Fitting a nanobody to an ArsR family regulator

A protein surface that mixes exposed β-strand, greasy side chains and charges of both signs is an awkward thing to bind. Covering the nonpolar parts pays, but every polar group that loses its water in the process needs a new partner. That was the problem posed by this site on an ArsR family transcriptional regulator from Actinomycetes, and the binder was a nanobody. All structures and binding outcomes described here came from computation, with no experimental measurement behind them.

Target sequence: MVDTFDALAHPARRALLDELRMGPRPAGELGASLDISREAVSKHLRLMAESGLLIVETQGRQRIYAINPDALAAVDTWLVPYRASWDQHLDALETEVARGRRDTDRLSSNRHPFSKGA

Starting nanobody: EVQLLESGGGLVQAGDSLRLSCAASGRTSTISGMGWFRQAPGKEREFVAAISRLWGRTYYADSVKGRFTISRDNAKNTVYLQMNSLKPEDTAIYYCAAVVPFNPDRVSDPDEWDYWGQGTQVTVSS

Predicted starting complex, target first:
Amino acid sequence: MVDTFDALAHPARRALLDELRMGPRPAGELGASLDISREAVSKHLRLMAESGLLIVETQGRQRIYAINPDALAAVDTWLVPYRASWDQHLDALETEVARGRRDTDRLSSNRHPFSKGA
Amino acid sequence: EVQLLESGGGLVQAGDSLRLSCAASGRTSTISGMGWFRQAPGKEREFVAAISRLWGRTYYADSVKGRFTISRDNAKNTVYLQMNSLKPEDTAIYYCAAVVPFNPDRVSDPDEWDYWGQGTQVTVSS
């Protein structure tokens, strides 16, 4: 059984996913820009549907594929703890950089604290 | 591996309403259509209604059109069959079914459906 991460690992399947960002497409309209056979495109699409990454429906002689938003939500959920930790680390670094810049400016302003008037 | 569990069957009088539910569990992300079939004693399993996941389109057997309504709750992976104006002829075991891929041209063929529930009995007395 192929899972969503396995389905996303192949560059051709990520390209097919990109083509589906704007909505459902018939299989025959997909993968024209890829340097692989139509048979290989069809095999990728079937694998992506078997993983749950895509929804497939037959309309007449055509197979229509669309992104399964539930599958992408699972990937988003998996990423949440990594992104949250990353954002916290970047926010902390940005704060330290701003704090250091202010301290440097204060030291420069105070470099000659006794040179007044005269 | 998809499991389907029907509920809501029972004994009612002609003219009554009844609502069936079908909860899907397991690898539900692959399902592209769900529907209902029914089987009366001594008869073949007969299409009742279906709903596609991609478009949300609904399909009905002529014998139930206007009386039954299929709907889907995406958040719960649950499909409902609202049965109004029930007749004794509606008496049957009602089966939930699921399919990959959904094909509206072949929706009435039981052999096109991949997963089936255990069935729930609906009995309509006169």

Residues are numbered sequentially along each chain, without an antibody numbering scheme. At the start, all three binding loops reached the target. In CDR1, R27 lay against target M1, while R27, S29 and S32 made hydrogen bonds to target E50, N68 and V56, respectively. In CDR2, R53 formed a salt bridge with target D70, and L54 and W55 covered target P24 and I64. In CDR3, P101, F102 and N103 ran along the target strand from V56 to T58. A script chose the substitutions, and each step was built on and compared with the incumbent, the best design up to that point.

1. F102Q made predicted affinity far lower, and the starting design remained the incumbent. The phenylalanine had rested against target E57 while its backbone hydrogen-bonded to the backbone of target T58. With glutamine, the nanobody could not be placed reliably, so there were no new contacts to compare. A flexible, polar amide was probably a poor stand-in for a broad, flat ring.

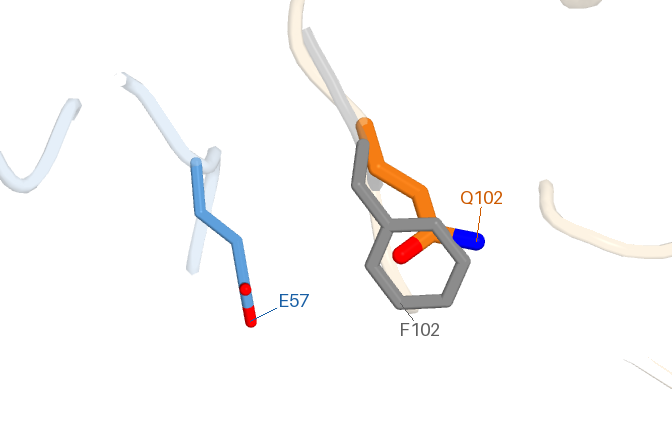
F102Q, laid onto the earlier design's pose, is shown beside target E57, with the old side chain gray, the new one orange and the target blue. Throughout, dashed lines are the polar contacts of just the one model drawn; some don't hold up in repeat predictions, and the text doesn't count them.

2. P104V left predicted affinity about the same and was not kept. Proline had only grazed target E57 and T58, whereas valine, which has the backbone NH that proline lacks, leaned on E57 and made a main-chain hydrogen bond with T58. Binder L54 also reached E57, and binder D105 bonded to the backbone of target G60. Losing proline's rigidity may have offset these additions.

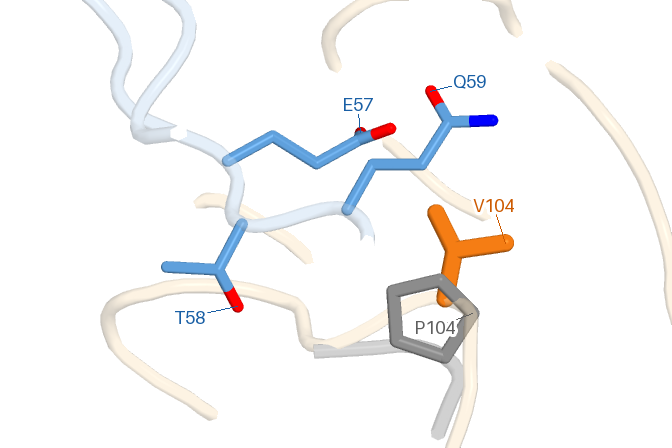
P104V is shown with target E57, T58 and Q59.

3. P101E had a positive predicted effect and gave a new incumbent. Proline had simply sat against target V56. Glutamate preserved that contact and added a hydrogen bond to target T58 and a salt bridge with target R63, although binder L54 lost touch with target I64. The side chain seemed well matched to this mixed patch, offering a carbon stem to the valine and a carboxylate to the hydroxyl and the positive charge.

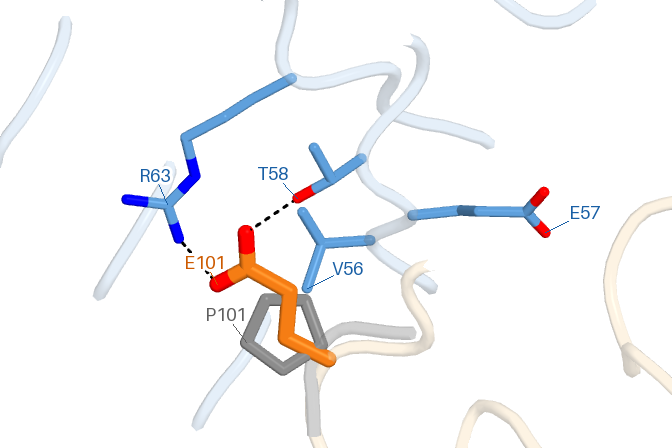
P101E appears among target V56, E57, T58 and R63.

4. With N103Y, predicted affinity was much lower, and the incumbent stood. Asparagine had fitted against target T58, but the tyrosine variant yielded no trustworthy binding geometry. One possible reading is that the much larger ring could not be accommodated where CDR3 ran close to the strand.

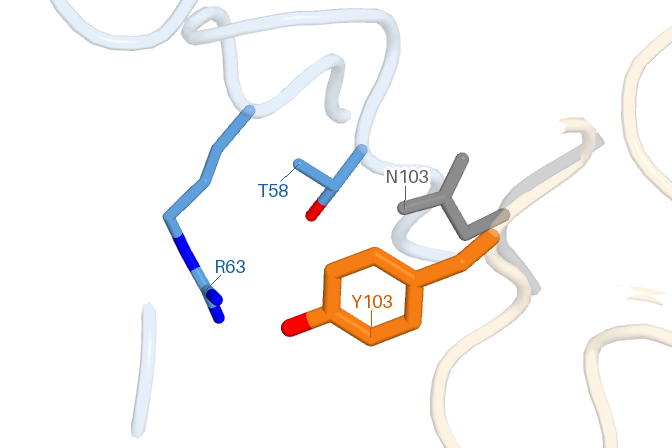
N103Y is shown near target T58 and R63.

5. S29L gave higher predicted affinity and was carried forward. The hydrogen bond from this CDR1 position to target N68 used the binder's backbone, so it survived the change of side chain. Leucine then added contact with target D70 and A71, on a helix. That extra buried surface apparently outweighed two losses, the hydrogen bond from binder R53 to target N68 and the contact between binder L54 and target P24.

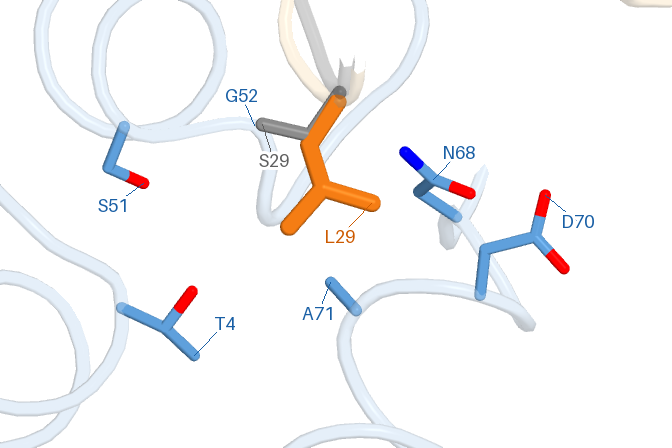
S29L is drawn with target T4, S51, G52, N68, D70 and A71.

6. The predicted effect of F102T+N103S was strongly negative, and the pair was discarded. T102 still touched target E57 and kept the backbone bond to target T58, but S103 only brushed T58. Elsewhere, binder S32 lost its bond to target V56 and binder W55 came away from target E57 and I64, though binder L54 gained contact with E57. Shrinking two neighbouring CDR3 side chains may have unsettled the other loops, but neither substitution could be blamed alone.

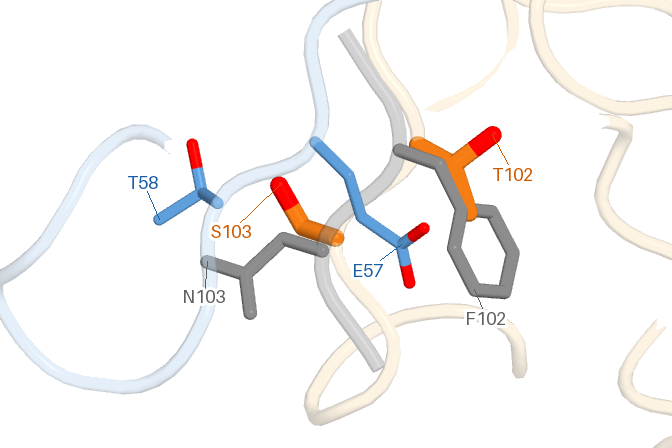
F102T+N103S is shown alongside target E57 and T58.

7. R27K was roughly neutral for predicted affinity, so arginine stayed. Both side chains lay against target M1, but lysine lacked the hydrogen bonds that arginine made in the incumbent to the backbones of target V2 and E50. Binder L54 meanwhile regained target P24. Either those bonds were worth little, as is common where water competes for them, or the recovered contact made up the difference.

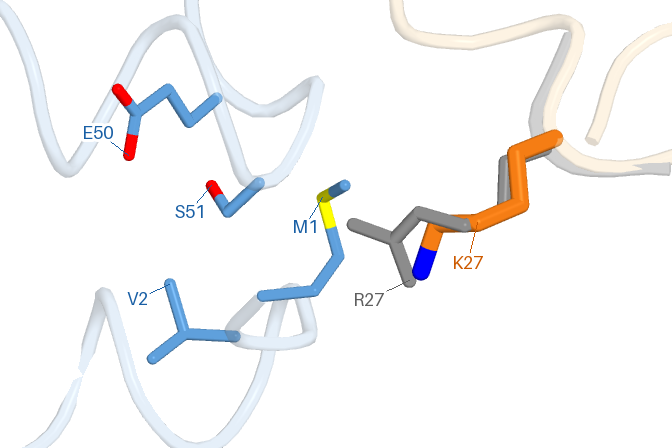
R27K appears with target M1, V2, E50 and S51.

8. R27F+E101F resulted in far lower predicted affinity and was dropped. F27 held no lasting contact, giving up target M1 and both bonds to the target backbone. F101 kept target V56 and reached target A49 and E50, but forfeited the hydrogen bond to target T58 and the salt bridge with target R63. New nonpolar contact evidently failed to replace what was lost, though the cost could not be divided between the two positions.

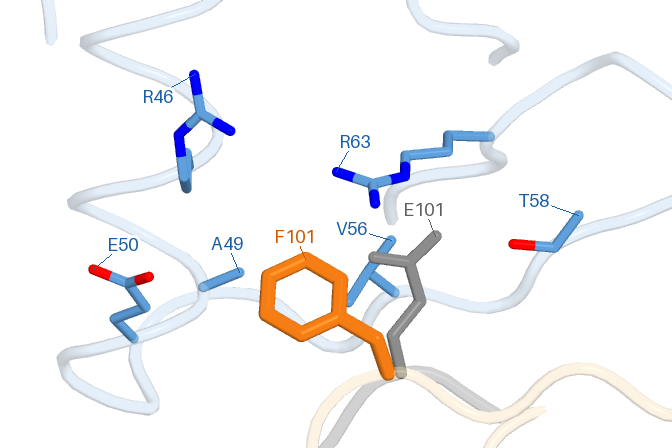
E101F is shown with target R46, A49, E50, V56, T58 and R63.

9. For L29I+R53L, the predicted effect was large and negative, leaving the incumbent in place. Isoleucine, which branches closer to the backbone than leucine, retained the bond to target N68 but no longer covered target D70 and A71. L53 lost both the contact with target I55 and the salt bridge with D70. Binder S52 gained a hydrogen bond to target E57, while binder W55 slipped off target E57 and I64. Each substitution removed a contact with D70, which plausibly contributed to their joint cost.

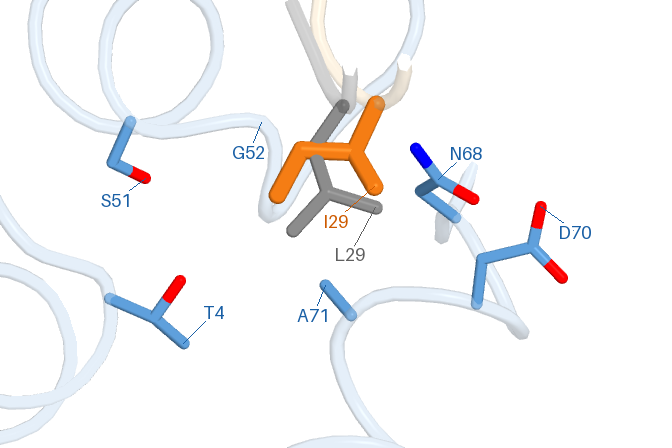
L29I is drawn among target T4, S51, G52, N68, D70 and A71.

10. V100R led to higher predicted affinity, and this variant became the incumbent. The contacts did not explain why: valine and arginine alike only skimmed target V56 from this CDR3 position, and nothing else was gained or lost. Longer-range attraction to the site's acidic residues was one possibility, but it remained a guess.

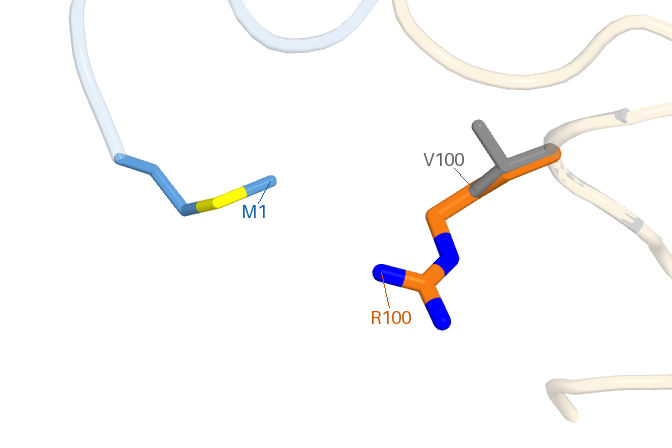
V100R is shown with target M1.

11. T30I+R53K produced no appreciable change in predicted affinity and was not adopted. At CDR1 position 30, isoleucine stayed at the fringe of target residues A49 to G52, just as threonine had. K53 preserved the contact with target I55 and the salt bridge with target D70, and added a hydrogen bond to target N68. Both replacements thus left the existing interactions intact, in keeping with the flat result.

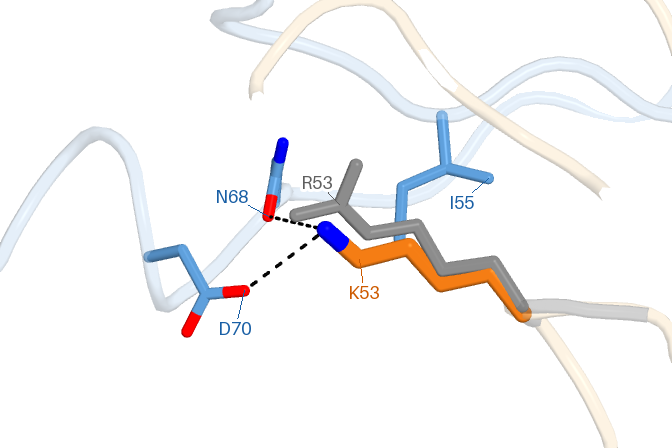
R53K appears beside target I55, N68 and D70.

12. After L54V+F102A, predicted affinity was far lower, and neither substitution was kept. V54 actually settled against target I55 and A66, where the incumbent's leucine made only glancing contact. A102 held the backbone bond to target T58 but lost the contact with target E57. Removal of the ring was the likelier cause, given step 1, although the valine was never tested alone. Since threonine had touched E57 in step 6 without rescuing that design, the size or shape of the ring may have mattered more than mere contact.

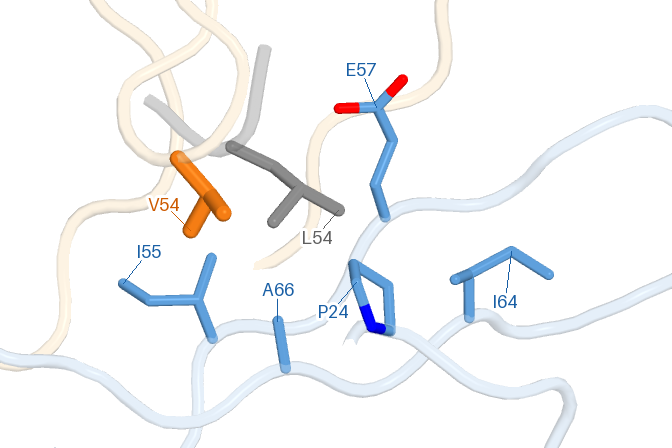
L54V is shown with target P24, I55, E57, I64 and A66.

13. The predicted effect of V99A was negligible, and the incumbent was retained. Neither side chain at this CDR3 position engaged the target in a sustained way. Binder L54 picked up target A66, and binder F102 formed a main-chain hydrogen bond with target V56. As in step 2, extra contacts did not amount to a better prediction.

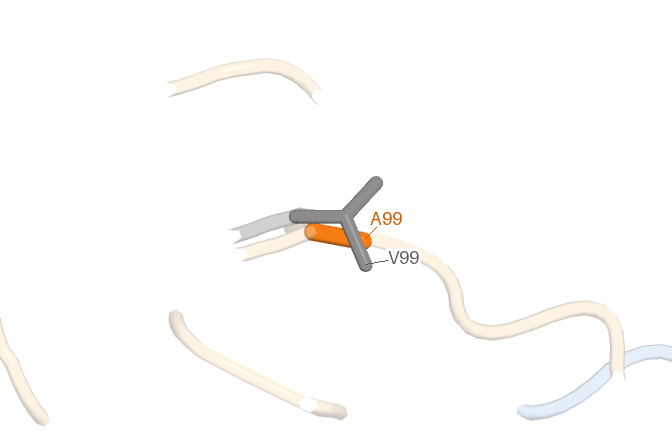
V99A is shown with no target residue close enough to be drawn.

14. R53K, this time alone, left predicted affinity essentially unchanged, so R53 remained. Lysine again lay against target I55, paired with target D70 and added the hydrogen bond to target N68. Arginine and lysine both carry a positive charge on a long carbon stem, and that shared architecture appeared to be what suited a spot between an isoleucine and an aspartate.

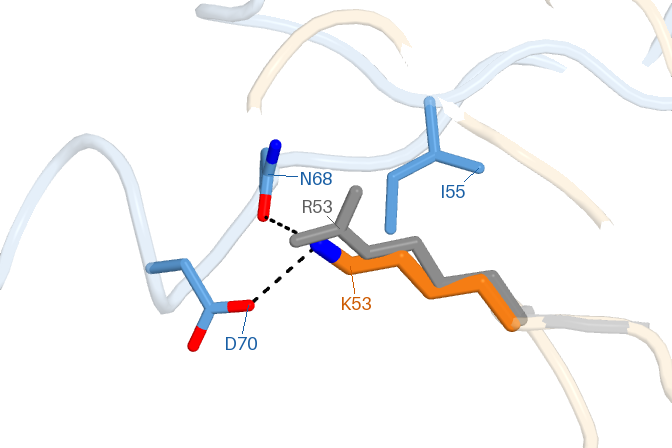
R53K is drawn with target I55, N68 and D70.

15. T30I+S32N had a positive predicted effect, and both substitutions entered the incumbent. I30 again made only marginal contact with target A49 to G52. N32 traded serine's hydrogen bond to the backbone of target V56 for contact with target I55, and binder L54 closed onto target I55 and E57. Better coverage of the hydrophobic I55 was a plausible source of the gain. Steps 11 and 14 suggested that T30I did little, which pointed toward S32N, but that substitution was never isolated.

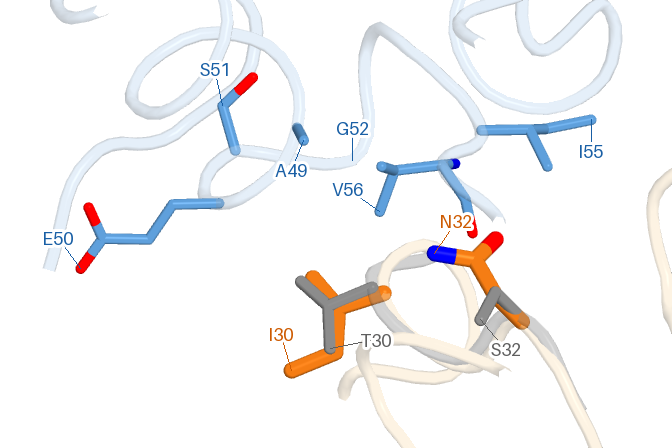
T30I+S32N is shown with target A49, E50, S51, G52, I55 and V56.

16. With W55K, predicted affinity held about level, and the incumbent kept its tryptophan. The ring had spread over target P24, E57 and Q59, whereas lysine found no stable partner. Binder L54 also lost target I55, while binder P104 gained target E57. The contacts did not readily account for so mild an outcome, which suggested that this large CDR2 side chain contributed less than its footprint implied.

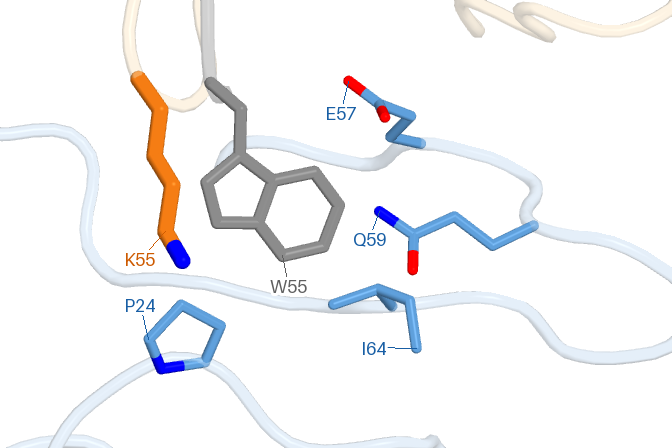
W55K appears with target P24, E57, Q59 and I64.

The best design overall was the one from step 15, carrying S29L+T30I+S32N+V100R+P101E. Its predicted affinity was far higher than that of the starting nanobody, and its interface was modelled with confidence.

Final nanobody: EVQLLESGGGLVQAGDSLRLSCAASGRTLIINGMGWFRQAPGKEREFVAAISRLWGRTYYADSVKGRFTISRDNAKNTVYLQMNSLKPEDTAIYYCAAVREFNPDRVSDPDEWDYWGQGTQVTVSS

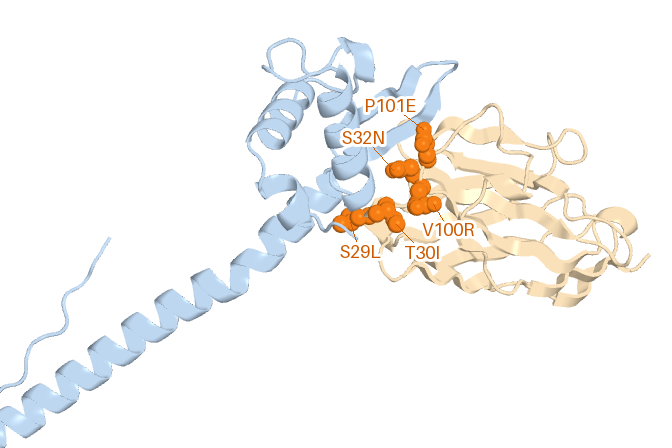
The whole final complex is shown with the target pale blue, the binder pale orange and the side chains that differ from the start as orange spheres.

Above all, the predictions favored a CDR3 that followed the target strand from V56 to T58. That meant glutamate at binder position 101 to meet target T58 and R63, phenylalanine at 102 against target E57, and a compact asparagine at 103. Around target I55, D70 and A71, they favored leucine at binder position 29 and a long, positive side chain at 53, with arginine and lysine serving about equally. Binder N32 together with I30 also helped, as did R100, the latter for unclear reasons. Positions 27, 55, 99 and 104 of the binder each tolerated the single substitution tried there.

The clearest thing to avoid was replacing binder F102, since every variant without it had far lower predicted affinity, even when its backbone bond survived. Tyrosine at binder position 103 was likewise disfavored, and so were the paired substitutions that put nonpolar side chains in place of the charged partners of target R63 or D70. In these models, the target rewarded added nonpolar coverage at selected spots, provided its charges stayed paired.